# A nanobody on a bacterial DUF1801 protein, question by question

## How the starting design sits

What is the target, and what holds it? The target is a DUF1801 domain-containing protein from bacteria, and the binder is a nanobody. Nothing here has been tested at the bench: the structures are predicted, and each effect is called from how well a prediction model scores the interface. Residues are numbered sequentially along each chain, not by an antibody scheme.

Target sequence: MLELRELIFQTASAVEGAGEIQETLKWGEPAYLTTKTRAGTTVRIGWKANAPERYAMYFHCQTNLIDTFRTLFPDDLRFEGNRAIVFDVGESIPREALSRCVAAALTYHLRKRKGKKPKPRTSR

Starting design: QVQLQESGGGLVQAGGSLRLSCAASGNISSFLRMGWYRQAPGKERELVAGIFWNGGATYADSVKGRFTISRDNAKNTVYLQMNSLKPEDTAVYYCAVIGEQPGREIKLTLYWGQGTQVTVSS

The predicted pose of the binder on its target:
Amino acid sequence: MLELRELIFQTASAVEGAGEIQETLKWGEPAYLTTKTRAGTTVRIGWKANAPERYAMYFHCQTNLIDTFRTLFPDDLRFEGNRAIVFDVGESIPREALSRCVAAALTYHLRKRKGKKPKPRTSR
Amino acid sequence: QVQLQESGGGLVQAGGSLRLSCAASGNISSFLRMGWYRQAPGKERELVAGIFWNGGATYADSVKGRFTISRDNAKNTVYLQMNSLKPEDTAVYYCAVIGEQPGREIKLTLYWGQGTQVTVSS
Repeated sequence: MLELRELIFQTASAVEGAGEIQETLKWGEPAYLTTKTRAGTTVRIGWKANAPERYAMYFHCQTNLIDTFRTLFPDDLRFEGNRAIVFDVGESIPREALSRCVAAALTYHLRKRKGKKPKPRTSR
Repeated sequence: QVQLQESGGGLVQAGGSLRLSCAASGNISSFLRMGWYRQAPGKERELVAGIFWNGGATYADSVKGRFTISRDNAKNTVYLQMNSLKPEDTAVYYCAVIGEQPGREIKLTLYWGQGTQVTVSS
């Protein structure tokens, strides 16, 4: 059983409104979508081409998610640019912090539709 | 704890084909990604191809259309079919396997094969 994969499915089942998760491929890498509910944005797992010791969970770059995660989990998670939570092989993944990030991604559009004031998006 | 058995390298003329295989065994709960890296003398090691647990494959631009990666999950084995080989494909090819360690923690481990020489003569 792939526990990293199971974290994504368990998170989706525990959070209200995400619904069924579709596992598919984006650029040859595993991606997780809320295709039926359209409640969230894509979560993708990938590796840097020439750095096999380093992998990432990727989020849509036009959301504010990575900036939000930096603020919420500065000591638990590491980030790269505006799309990535990054990990090295050999380190333990902090389940609770990562599950919260996945939950935010899988409910991104739902939370905006429920009348929460969205944070301002950058035009770029 | 994890053992990798590589095979399939050798000497071949340009335009020829080789098939590499790498069988993984040992104390690991799941294999997330399996693949091949290569290193030519004086060069940095580079990705050739990788394949994820759900069959998603990624390739270096230099090998797209010529190389095909596949895996047999029942045997925990990854294969690299190398067609239309060129002298610039000459390198030591290393199997790389990323898996989850057994237990409650989510922890990934990277294992390398010993390497197999591929030499493409003109």

In the modelled complex, the binder's CDR3 runs beside the target's G90–R95 stretch. I106 and L108 pair backbone to backbone with the target's I93 and G90, while the I106 side chain rests among E3, L4, L7, I93 and R95. The E105 side chain hydrogen-bonds to S92. CDR2 covers another patch: F52 meets the target's E29, P30 and W47, and W53 reaches L2, R5, P30 and E23. In CDR1, L32 lies against the target's L2 and W47. Framework residues Y37 and W112 rest on P52.

## CDR2 and its neighbors

What happens when N54 in CDR2 becomes serine and K107 in CDR3 becomes methionine (N54S, K107M)? This mutant is less likely to bind, by the model, so the parent stays. N54 sits against the target's P30; S54 only grazes P30 and L25. M107 keeps its place on G90 and also meets S92. The smaller serine may simply cover too little, though the pair doesn't isolate either replacement.

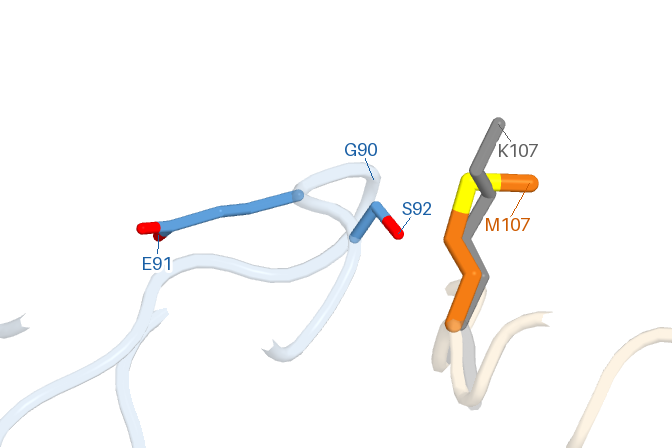
Close-up of K107M, with the old side chain in gray, the new one in orange and the target's G90, E91 and S92 in blue. Dashes in these pictures mark polar contacts in a single prediction; a bond that most other predictions lack is treated as absent in the text.

What do W53Y and T58V, both in CDR2, do together? Predicted affinity rises, and this mutant becomes the parent. Y53 still lies on the target's L2, R5 and P30 and bonds to E23, and it adds a hydrogen bond to Y32. V58 stays against G28, as T58 did. S30 in CDR1 loses its contacts with M1 and L2. Tyrosine probably suits this mixed surface because it is both aromatic and polar, but the credit is shared with T58V.

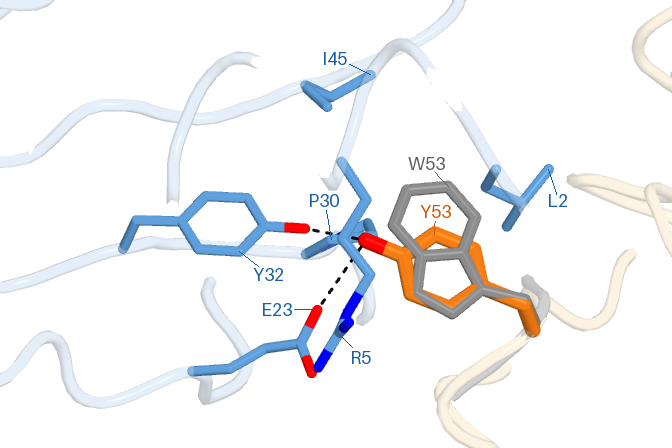
Close-up of W53Y with the target's L2, R5, E23, P30, Y32 and I45.

Can CDR2 take G56I while CDR3 takes I98D? The modelled interface deteriorates badly, and the parent is kept. The model no longer places the binder with confidence, so there are no new contacts to read. In the parent, G56 only skims the target's L25 and G28, while I98 rests on W47. A negative charge is likely a poor exchange for a greasy side chain beside that tryptophan, but G56I could be at fault too.

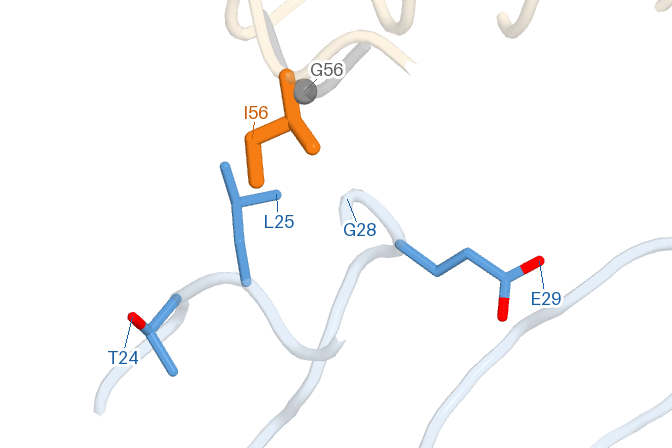
Close-up of G56I, laid onto the earlier design's pose, with the target's T24, L25, G28 and E29.

Is a smaller step at the same glycine, G56A, tolerated alongside S29E in CDR1? Predicted affinity falls steeply, and the parent remains. Again the model settles on no reliable placement. Before the change, both binder residues are peripheral, S29 near the target's M1 and G56 near L25 and G28. The contacts don't explain so large a drop, nor which replacement causes it.

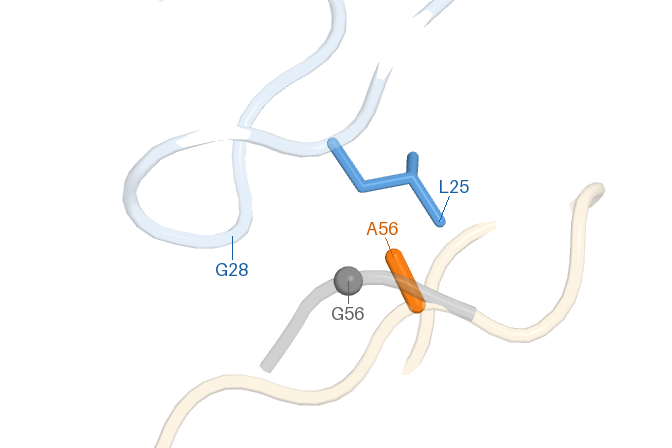
Close-up of G56A with the target's L25 and G28.

## CDR3 alongside the target's G90–R95 stretch

How does the design respond to L32R in CDR1 and I106L in CDR3? It becomes far less likely to bind, by the model, and the parent holds its place. L32 had rested on the target's L2 and W47, and I106 among E3, L4, L7, I93 and R95; the mutant has no trustworthy pose to compare. Arginine's charge probably sits badly against L2 and W47. I106L is a much gentler change, but it isn't cleared by this test.

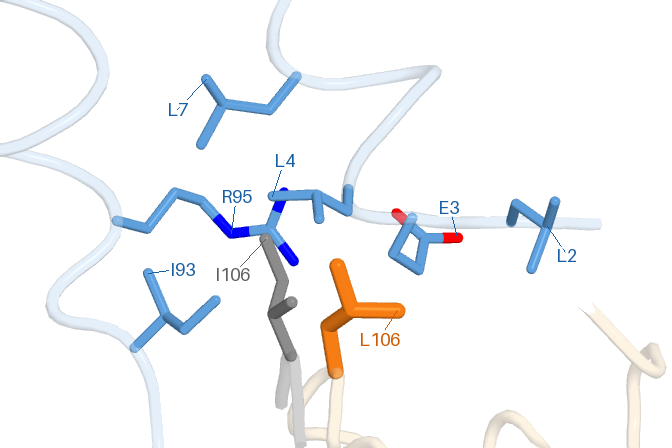
Close-up of I106L, laid onto the earlier design's pose, with the target's L2, E3, L4, L7, I93 and R95.

What does E105Y in CDR3 do on its own? The modelled interface improves, and this mutant is the new parent. E105 bonds to the target's S92; Y105 gives up that bond but spreads over S92, I93 and P94. Around it, L32 trades the target's L2 and W47 for Y55, R33 also reaches Y55, S30 regains L2, and Y53 loses its bond to E23. The likely gain is an aromatic ring covering nonpolar surface that glutamate leaves bare.

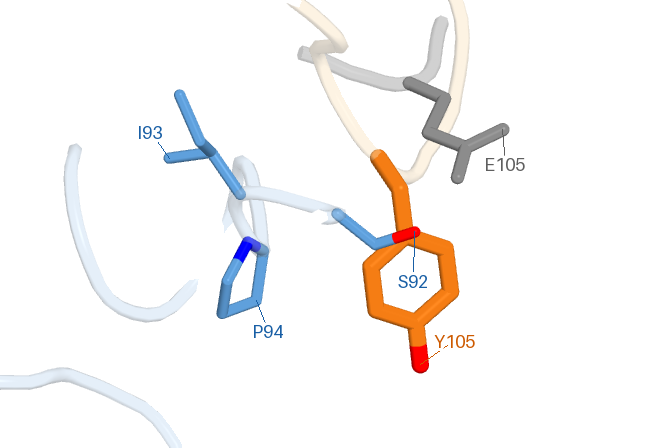
Close-up of E105Y, with the old binder laid onto the new pose, and the target's S92, I93 and P94.

What if G56 becomes histidine and R104, in CDR3, becomes phenylalanine (G56H, R104F)? Predicted affinity drops heavily, so the parent carries on. The pose is too uncertain to interpret. R104 holds the target's R95 through its backbone, and G56 lies at the edge near L25 and G28. Neither contact relies on a side chain the mutant removes, so the cause stays open.

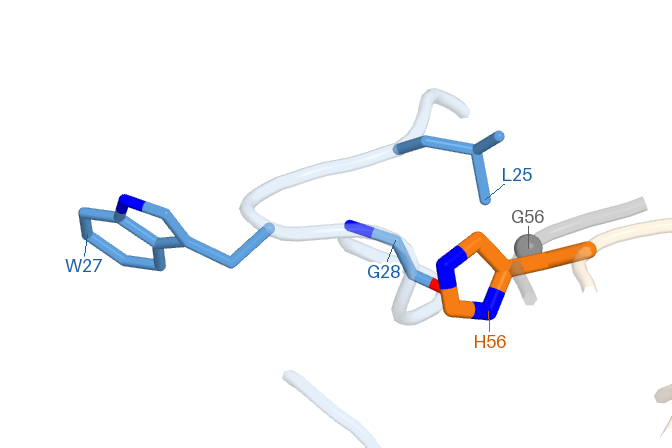
Close-up of G56H with the target's L25, W27 and G28.

Do tryptophans at both 54 and 106 (N54W, I106W) fill the interface better? By the model, binding becomes much less likely, and the parent is unchanged. W54 does gain ground, keeping L25 and P30 while adding the target's W47 and a side-chain bond to the backbone of G28. W106 keeps L4, I93 and its backbone pairing but loses E3 and R95. The whole pose shifts, and R33 leaves both W47 and Y55. Too much bulk is a reasonable guess, at one position or both.

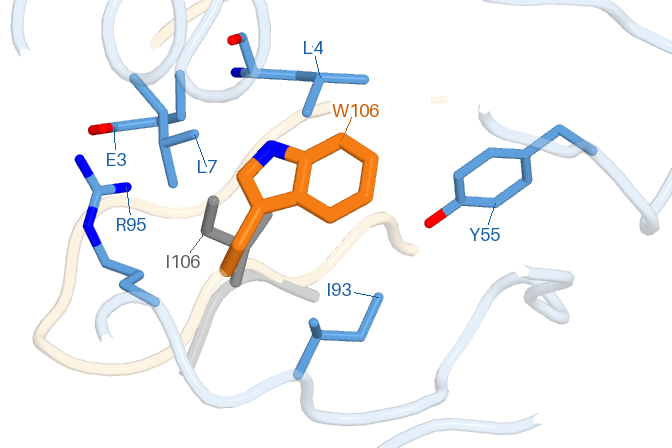
Close-up of I106W with the target's E3, L4, L7, Y55, I93 and R95.

## Positions 52, 54 and 105, and what surrounds them

What do N54L in CDR2 and Q101S in CDR3 bring? A better predicted interface, and with it a new parent. N54 touches the target's L25 and P30; L54 keeps both and extends to E23 and T24. Residue 101 merely brushes E3 before and after. Leucine's nonpolar side chain plausibly suits L25 and P30 better than asparagine's, although Q101S is not tested separately.

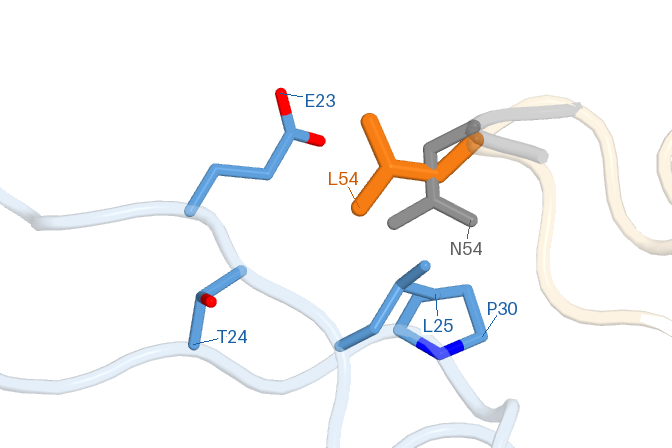
Close-up of N54L with the target's E23, T24, L25 and P30.

How much depends on R33 in CDR1 and F52 in CDR2, when they become R33M and F52D? The modelled interface worsens greatly, and the parent survives. F52 spans the target's E29, P30, G46, W47 and Y55, whereas D52 keeps only P30. M33 holds W47 but lets go of Y55. New contacts from Y37, L47 and L108 don't make up for this. Aspartate probably fails here because it is small and charged where a broad aromatic ring had been.

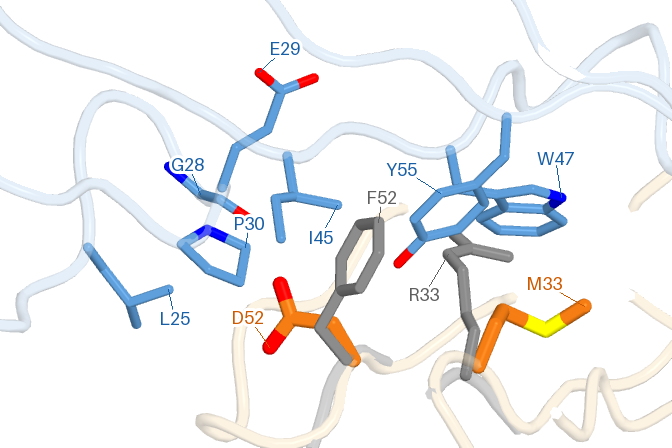
Close-up of F52D and R33M with the target's L25, G28, E29, P30, I45, W47 and Y55.

What follows from L54N and Y105T together? A large fall in predicted affinity; the parent stands. N54 bonds through its side chain to the backbone of T24 and touches P30, but no longer covers E23 or L25. T105 keeps S92 and loses I93 and P94. L32 and R33 also come away from the target's Y55. Smaller, more polar side chains likely leave nonpolar surface uncovered, though the blame can't be divided.

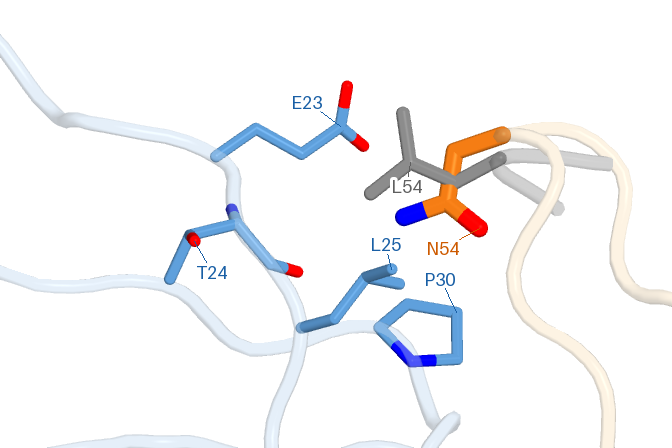
Close-up of L54N with the target's E23, T24, L25 and P30.

Does Y105 need its hydroxyl, or will Y105F do? The two are predicted to bind about equally well, and the parent is retained. F105 meets the same S92, I93 and P94. The ring, rather than the hydroxyl, seems to do the work.

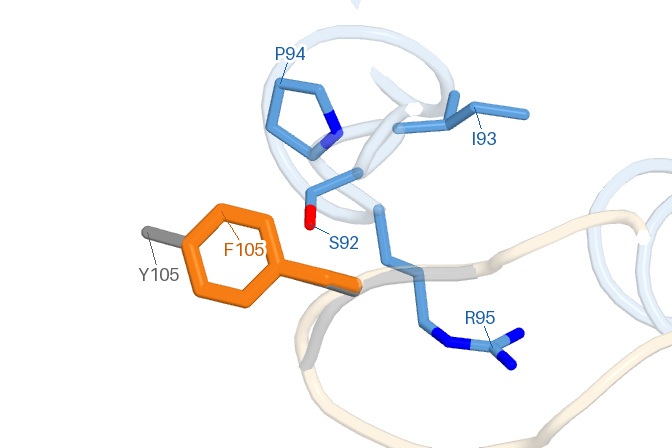
Close-up of Y105F with the target's S92, I93, P94 and R95.

Can larger aromatics serve at 54 and 101, as L54F and S101Y? This mutant is far less likely to bind, by the model, and the parent stays. F54 keeps E23, L25 and P30 but loses T24, and Y101 finds no lasting partner on the target. L32 returns to L2 and W47, while L32 and R33 both lose Y55. Extra size may disturb the fit, but this pair cannot say at which position.

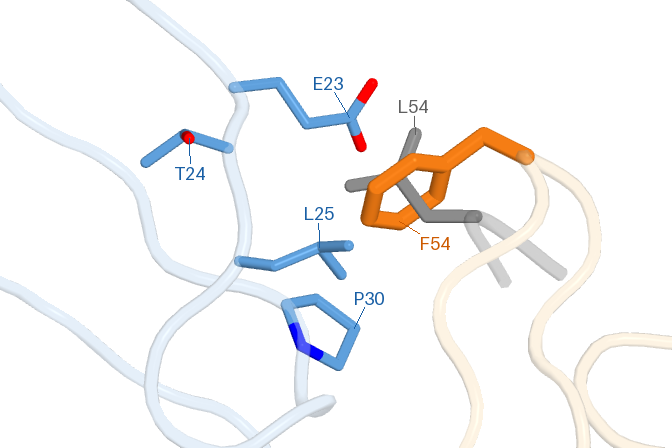
Close-up of L54F, from the mutant that also carries S101Y, with the target's E23, T24, L25 and P30.

And L54F alone? Predicted affinity still falls far, and the parent is kept. F54 touches R5, E23, L25 and P30, but its neighbor Y53 loses R5 and P30, and F52 loses G46. The bulkier ring probably crowds the residues beside it. Here the loss belongs to this single replacement.

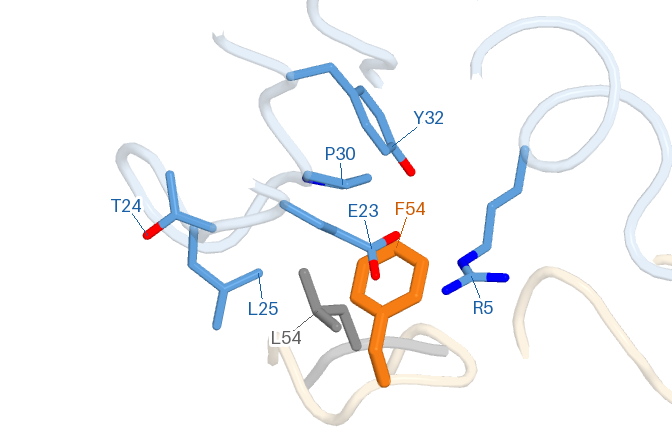
Close-up of L54F as a single replacement, with the target's R5, E23, T24, L25, P30 and Y32.

What if R33 turns acidic and F52 becomes a smaller nonpolar residue (R33E, F52I)? The modelled interface collapses, leaving the parent in place. No dependable pose remains. The parent's R33 lies on the target's W47 and Y55, and F52 covers those two along with E29, P30 and G46. Isoleucine is nonpolar but lacks the aromatic ring, and glutamate reverses the charge at 33; either could be responsible.

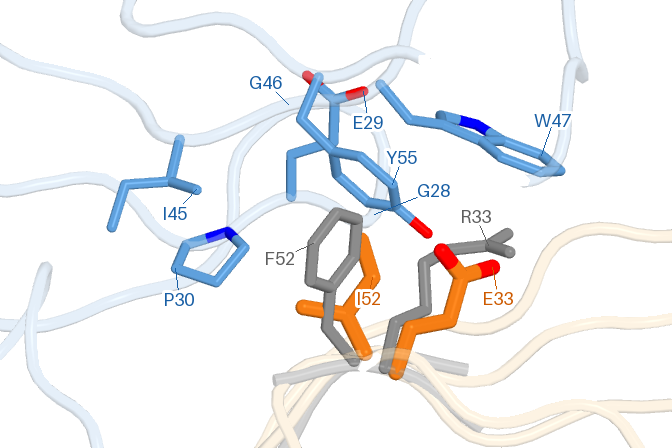
Close-up of F52I and R33E, laid onto the earlier design's pose, with the target's G28, E29, P30, I45, G46, W47 and Y55.

## The design that remains

Which design ends up best? It is the parent carrying W53Y, T58V, E105Y, N54L and Q101S, and it is predicted to bind far better than the starting design.

Final design: QVQLQESGGGLVQAGGSLRLSCAASGNISSFLRMGWYRQAPGKERELVAGIFYLGGAVYADSVKGRFTISRDNAKNTVYLQMNSLKPEDTAVYYCAVIGESPGRYIKLTLYWGQGTQVTVSS

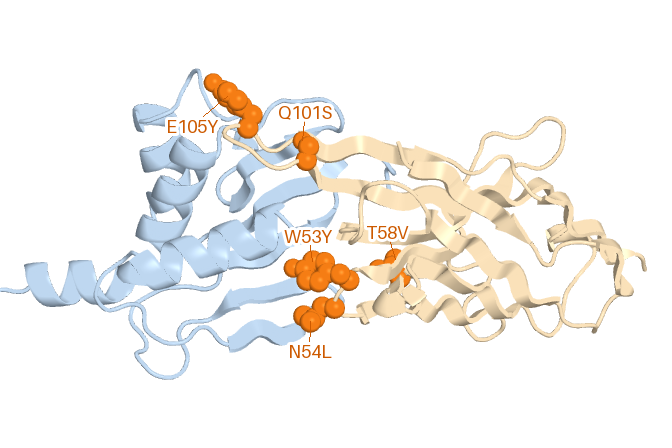
The whole final complex, with the target in pale blue, the binder in pale orange and the side chains that differ from the start as orange spheres.

## What this target wants from a binder

Which positions carry the interface, and what do they need? The predictions favor a medium-sized nonpolar side chain at 54: leucine does well over L25 and P30, phenylalanine alone is much worse, and serine, asparagine and tryptophan all appear in losing pairs. At 105 they favor an aromatic ring over S92, I93 and P94, with tyrosine and phenylalanine about equal and both ahead of glutamate.

Elsewhere the lessons are less certain, because replacements came in pairs. Tyrosine at 53 with valine at 58 is favored over the original pair. Phenylalanine at 52 and arginine at 33, which share the target's W47 and Y55, are best kept. So are leucine at 32, isoleucine at 98 and isoleucine at 106, whose backbone pairing with I93 helps line CDR3 up along the target.

What should be avoided? The predictions speak against putting charge where nonpolar side chains meet the target's L2 or W47, and against assuming that a bigger side chain is a better one. They also advise leaving G56 alone: isoleucine, alanine and histidine each appear there in a mutant that fares far worse, though never without a second replacement, and the contacts don't show why.